Scientist: The target is a bacterial universal stress protein: MFKRILVATDGSKNAENAVDHAAEIARMADAEEVVILHVCTACTADLDPDEQNLETANRIVGESGKSLTESGLSVRTLVETGYPPESVGNAIIDISRDNDIDLIVLGSRGLTEFKGMMLGSVSSKVVHAADCPVMVVKEQG

The starting nanobody, numbered sequentially along its chain, is: EVQLVESGGGLVQAGESLRLSCAASGSISTFTSLGWYRQPPGKQREGVAAIYRFAPITYAESVKGRFAISKANAKNTVYLQMNSLRPEDTAVYYCKVQINADLYWGQGTQVTVSS

Co-folded model of the target and the binder:
Amino acid sequence: MFKRILVATDGSKNAENAVDHAAEIARMADAEEVVILHVCTACTADLDPDEQNLETANRIVGESGKSLTESGLSVRTLVETGYPPESVGNAIIDISRDNDIDLIVLGSRGLTEFKGMMLGSVSSKVVHAADCPVMVVKEQG
Amino acid sequence: EVQLVESGGGLVQAGESLRLSCAASGSISTFTSLGWYRQPPGKQREGVAAIYRFAPITYAESVKGRFAISKANAKNTVYLQMNSLRPEDTAVYYCKVQINADLYWGQGTQVTVSS
């Protein structure tokens, strides 16, 4: 039974599909919480004092969070900063442990990965190293 | 909510060093980021240095090699060691922490570097 589900999003269409699937599983399992996580790889740029990159990251998680909350789910949004991009998988794993996550949901590929890849670098790392079940949501087609 | 208290500001002569401290009311080991910003007289606030949980420490180009950011988790304190100070470093220095999507700022400490 999945009580706390984490879905990782980078704002891509694959991530939106992953969020949708996480929401459906959360409803079926009567999950206590859905955590929507974005790891912002641009948030270290220029030590931005007006925080434009953080505002963009907040919008990514906030839009999904609002939609799921309006559908009746208990949702929490998280933003982390990670760099270089290779650290994103490690961040997802560490955050899932910190929050007692018992299901991780993510897309098969991120924004920068090509369609012929079976798994992107982030999803491959998470599948390999996670302490709980991982659901990889493939592009429909 | 996190409370931040900066200390260590003051008046120094060019070429001298100063160490700023920022004490946090919560555990800093899991914060998304910890950083120092500054506002020079009559100018916009600018970033100085930041520690990230999942990224390397980042410095503004103007302070690289002179300033060092660090933290002591046991004391819930972040530091800024400022060496080889210049009059251009004169500013109010602010501590900032990020916890998830939320930002918390200190009230600032004045640093004045005389020529």

Colleague: Every structure and binding effect we discuss is computed, not measured.

Scientist: What's the verdict on the binder edit N100Y, in CDR3?

Colleague: Very unfavourable, with much weaker predicted binding. N100 rests against target L78, and tyrosine leaves no reliable pose. The ring may be too bulky beside that strand. The starting design remains our reference, the best so far.

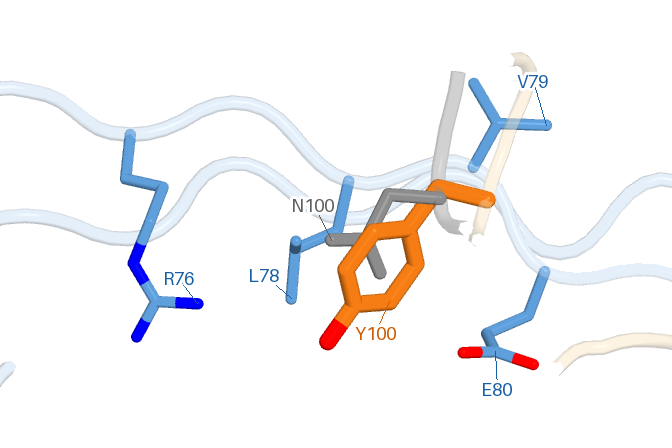
N100Y near target L78 and V79, with the old side chain gray, the new one orange and target residues blue. Throughout, dashed lines are the polar contacts of just the one model drawn; the text follows the consensus of the predictions, so the two can differ.

Scientist: Would one expect D102R, also in CDR3, to bind less well than the reference?

Colleague: No, comparable binding is expected. Neither side chain holds a target contact, which may be why reversing the charge matters little. Binder Y37 gains a hydrogen bond to target L47's backbone, but the reference stays.

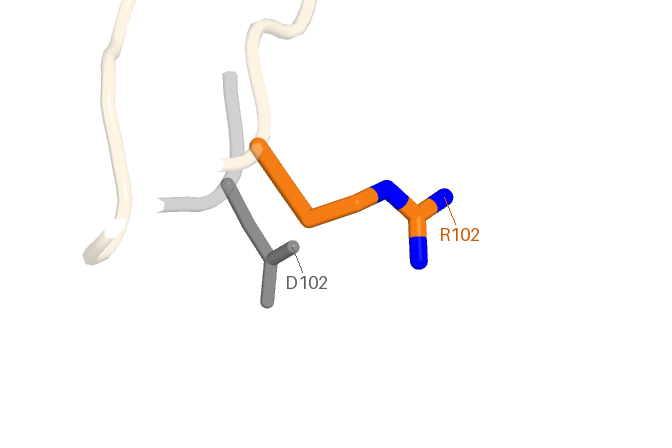
D102R, with no target residue near enough to draw.

Scientist: How does F54W, in CDR2, affect the favourability of binding?

Colleague: It drops sharply in the prediction. F54 nestles among target E80, A91, D94 and I95, with hydrogen bonds through the backbone to target Y83 and S87. Tryptophan cannot be placed with confidence, suggesting it outgrows the site.

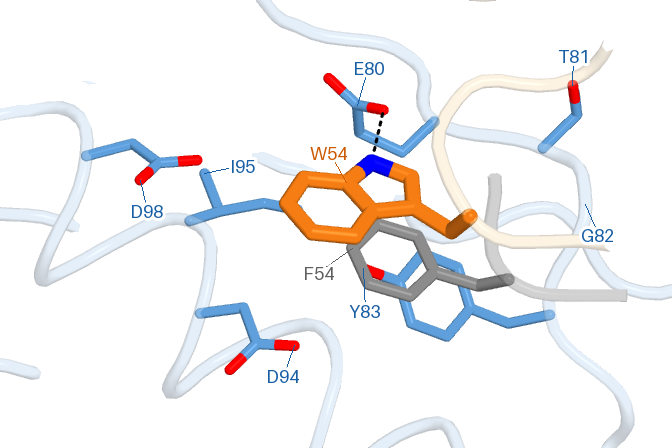
F54W among target E80, Y83, D94 and I95.

Scientist: Does Y52P, in CDR2, lose or gain affinity?

Colleague: It loses predicted affinity. Y52 lies against target T44 and T81, while proline holds neither, and CDR3 contacts with target E51 and L54 also go. Proline probably lacks the reach and may distort the loop.

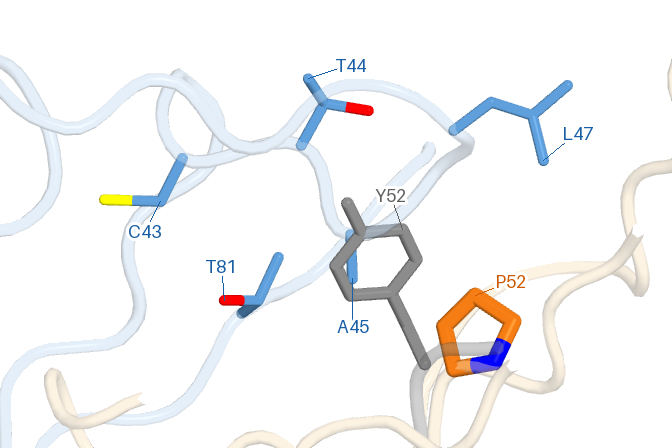
Y52P near target T44 and T81.

Scientist: Does R53L, next door, improve binding?

Colleague: No, modelled binding declines steeply. R53 forms a salt bridge with target D98, and leucine gives no dependable pose. A nonpolar side chain presumably suits this acidic patch poorly.

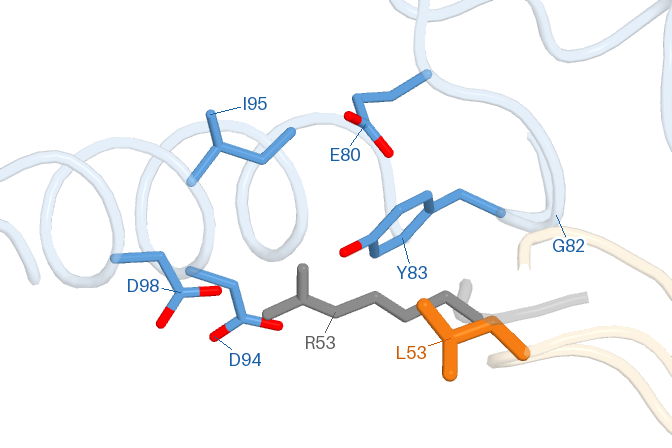
R53L near target E80, D94 and D98.

Scientist: What's the verdict on F54I?

Colleague: Neutral, with predicted binding about unchanged. Isoleucine packs against target Y83, D94 and I95 but lacks F54's hydrogen bonds. Binder R53's salt bridge and T32's hydrogen bond also go, while binder Y37 and Q98 gain hydrogen bonds to target L47 and T81. These may compensate, so the bridge seems dispensable in this arrangement. We keep F54.

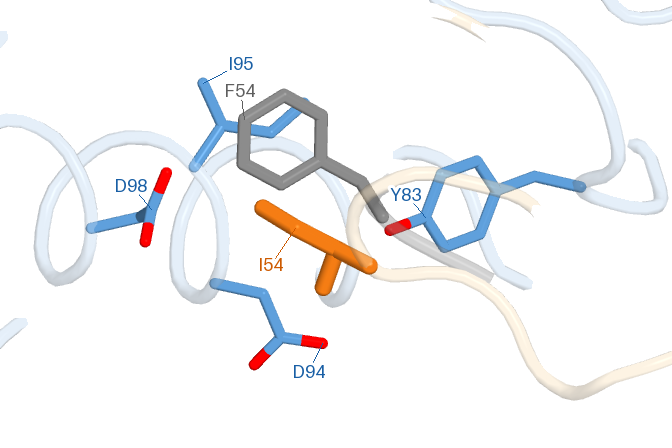
F54I near target Y83, D94 and I95, with the old binder laid onto the new pose.

Scientist: Would one expect A50F with F54S, both in CDR2, to bind less well?

Colleague: Yes, far weaker binding is expected. A50 only grazes target L47, F54 fills its hydrophobic site, and the variant has no credible pose. Crowding at 50 or lost packing at 54 could be responsible; this round cannot separate them.

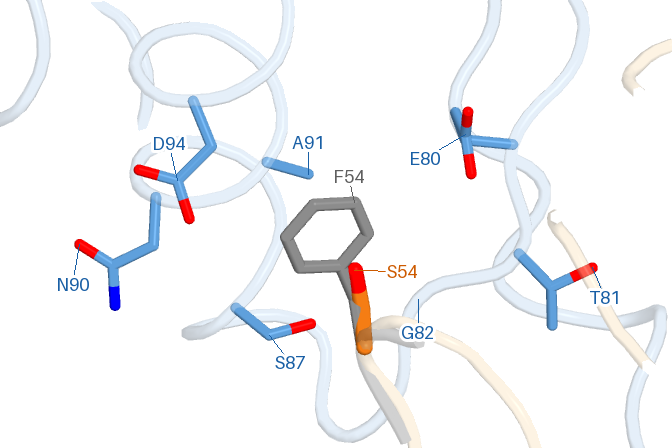
F54S near target E80, A91 and D94, with the variant laid onto the earlier pose.

Scientist: How do S33G in CDR1 and I99L in CDR3 together affect binding?

Colleague: Predicted favourability goes up, making this the new reference. Neither position steadily touches the target, before or after. Binder T32 moves its hydrogen bond from target E80 to the V79 backbone, while binder Y37 and Q98 bond to target L47's backbone and T81. Some CDR3 packing on target E51 and L54 is lost. The loops may settle differently, but neither edit can be credited alone.

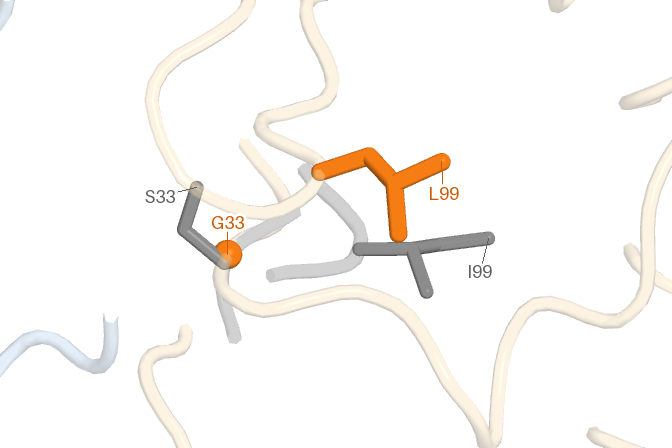
S33G and I99L, with no target residue near enough to draw.

Scientist: Does R53Y with the CDR3 edit Q98F lose or gain affinity?

Colleague: It loses a great deal of predicted affinity. The pair removes the groups that bond to target D98 and T81, and the pose becomes uncertain. Either ring could be at fault.

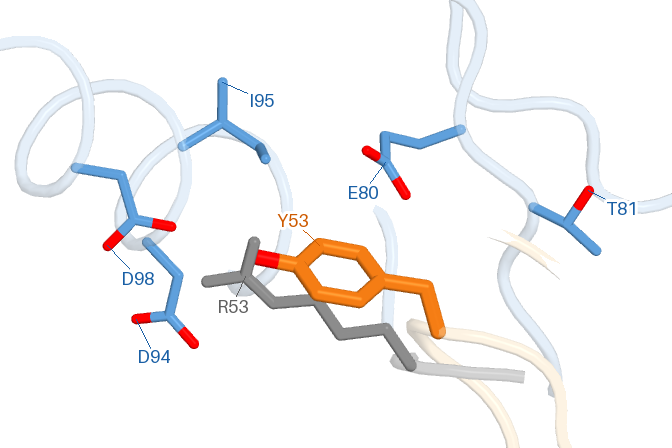
R53Y near target D94 and D98, with the variant laid onto the earlier pose.

Scientist: Does D102N improve on the reference?

Colleague: No, computed binding is on a par. Like aspartate and arginine, asparagine finds no lasting partner on the target, so we keep D102.

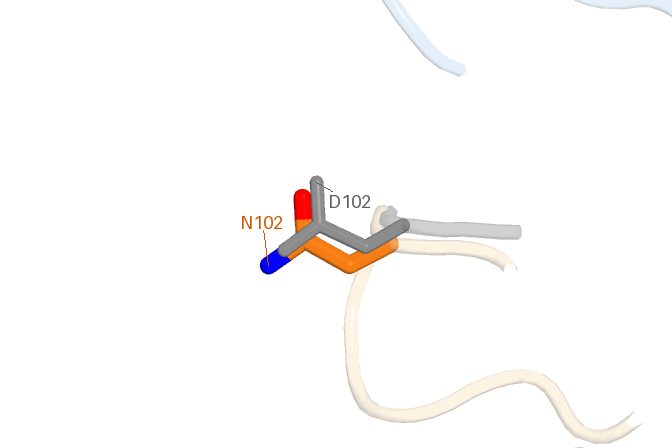
D102N, with no target residue within drawing range.

Scientist: What's the verdict on L103I, in CDR3?

Colleague: Neutral in the prediction. Leucine touches target P49 and L54; isoleucine touches E51 and L54. Elsewhere, binder N100 gains a hydrogen bond while binder T32 and Y37 lose theirs. It looks like an even trade, and the reference stands.

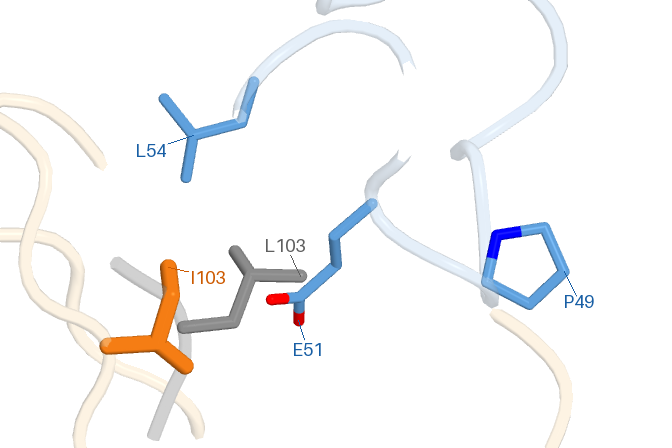
L103I beside target P49, E51 and L54.

Scientist: Would one expect Y52S with A55V, both in CDR2, to bind less well?

Colleague: Yes, weaker binding is expected. Valine extends alanine's contact with target Y83 to A45, T81 and G82, but serine gives up target T44 and T81. Binder T32 and F54 each lose a hydrogen bond too. Losing the tyrosine is a plausible cause, though the edits are not separated.

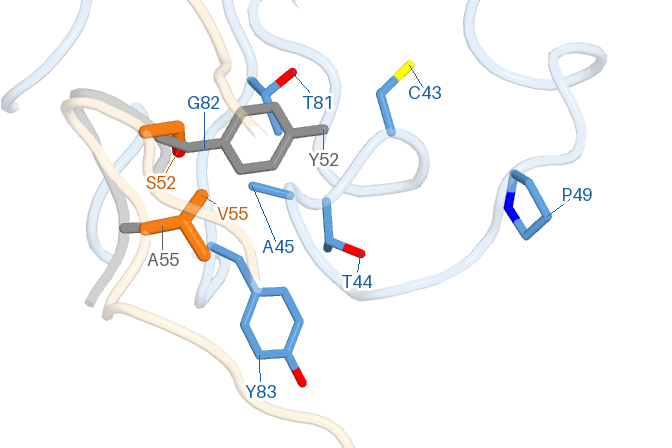
Y52S and A55V near target T44, T81 and Y83.

Scientist: How does Q98H affect the favourability of binding?

Colleague: The prediction has it going down. Glutamine hydrogen-bonds to target T81, whereas histidine leans on target L54 instead. The flexible amide probably reaches that threonine better than a ring does.

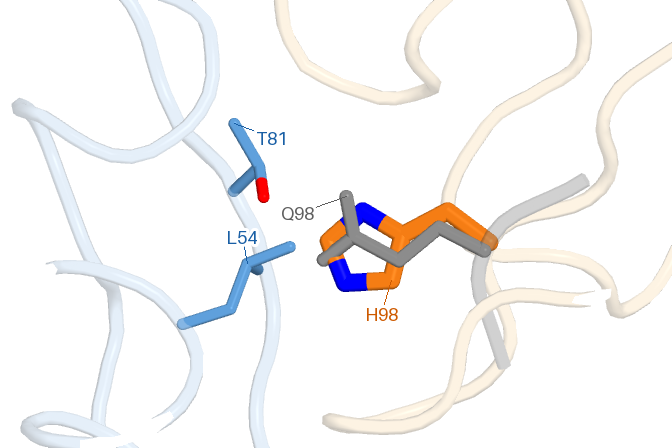
Q98H near target L54 and T81.

Scientist: Does F54Y lose or gain affinity?

Colleague: It loses modelled affinity. Tyrosine retains the hydrogen bonds and most packing but loses target I95, and binder R53 switches from target D98 to E80. The hydroxyl may sit badly in a site that accepts phenylalanine or isoleucine.

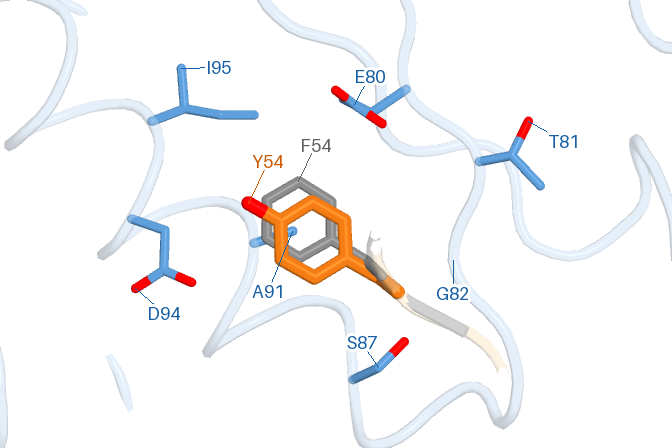
F54Y among target E80, A91, D94 and I95.

Scientist: Does Y52I with T58I, both in CDR2, improve binding?

Colleague: No, predicted binding declines. I52 still touches target T44 and T81, I58 still touches target L47, and binder R53 adds a salt bridge to target E80. The contacts don't explain the loss.

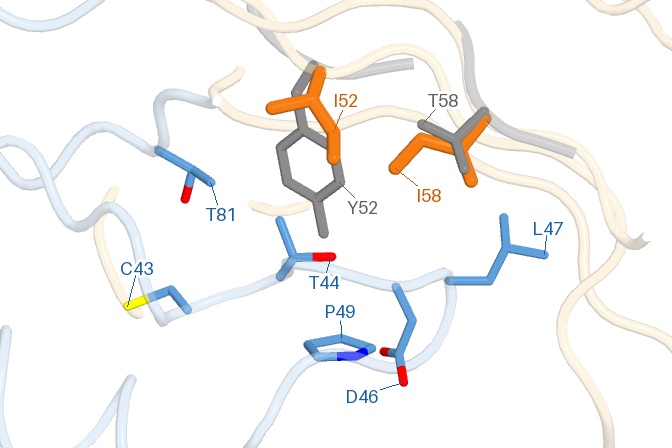
Y52I and T58I near target T44, L47 and T81.

Scientist: What's the verdict on T32V, in CDR1?

Colleague: Favourable: predicted binding improves, and this becomes the reference. Valine keeps the packing against target E80 and T81 while giving up threonine's hydrogen bond to the target V79 backbone. A similarly shaped nonpolar side chain may simply cost less to bury.

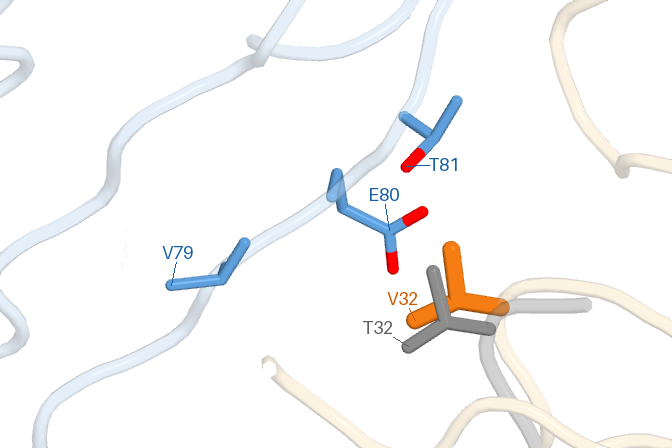
T32V beside target V79, E80 and T81.

Scientist: Which design is best overall?

Colleague: The one carrying T32V, S33G and I99L, which has a confident pose and is predicted to bind far better than the start: EVQLVESGGGLVQAGESLRLSCAASGSISTFVGLGWYRQPPGKQREGVAAIYRFAPITYAESVKGRFAISKANAKNTVYLQMNSLRPEDTAVYYCKVQLNADLYWGQGTQVTVSS

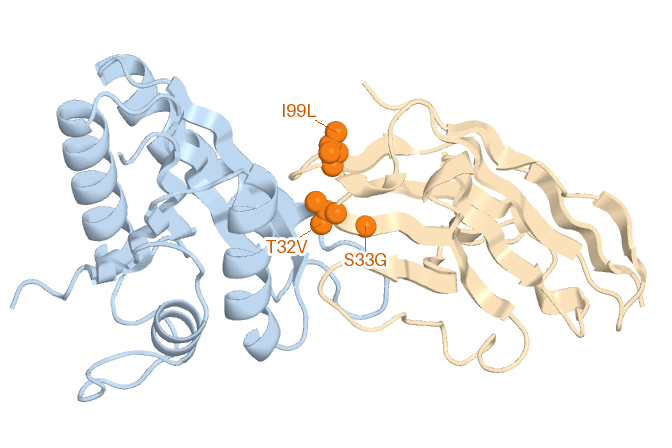
The final complex, with the target pale blue, the binder pale orange and side chains that differ from the start as orange spheres.

Scientist: What does this target want from a binder?

Colleague: The predictions favor covering its strand from L78 to G82 and the neighbouring helices and loops. In CDR2, they favor phenylalanine or isoleucine at 54 against target D94 and I95, arginine at 53 facing target D98, and tyrosine at 52 over target T44 and T81. Along the strand, they favor valine at binder 32, glutamine at 98 bonding to target T81, and asparagine over tyrosine at 100. Binder Y37 and L103 supply packing around target L47, P49 and L54, with isoleucine comparable at 103. G33 and L99 are favored as a pair, and binder 102 tolerates varied charge.

The predictions argue against tryptophan or tyrosine at binder 54, leucine at 53 and rings at 98 or 100. Every variant replacing Y52 also fares worse, though only proline is tested alone.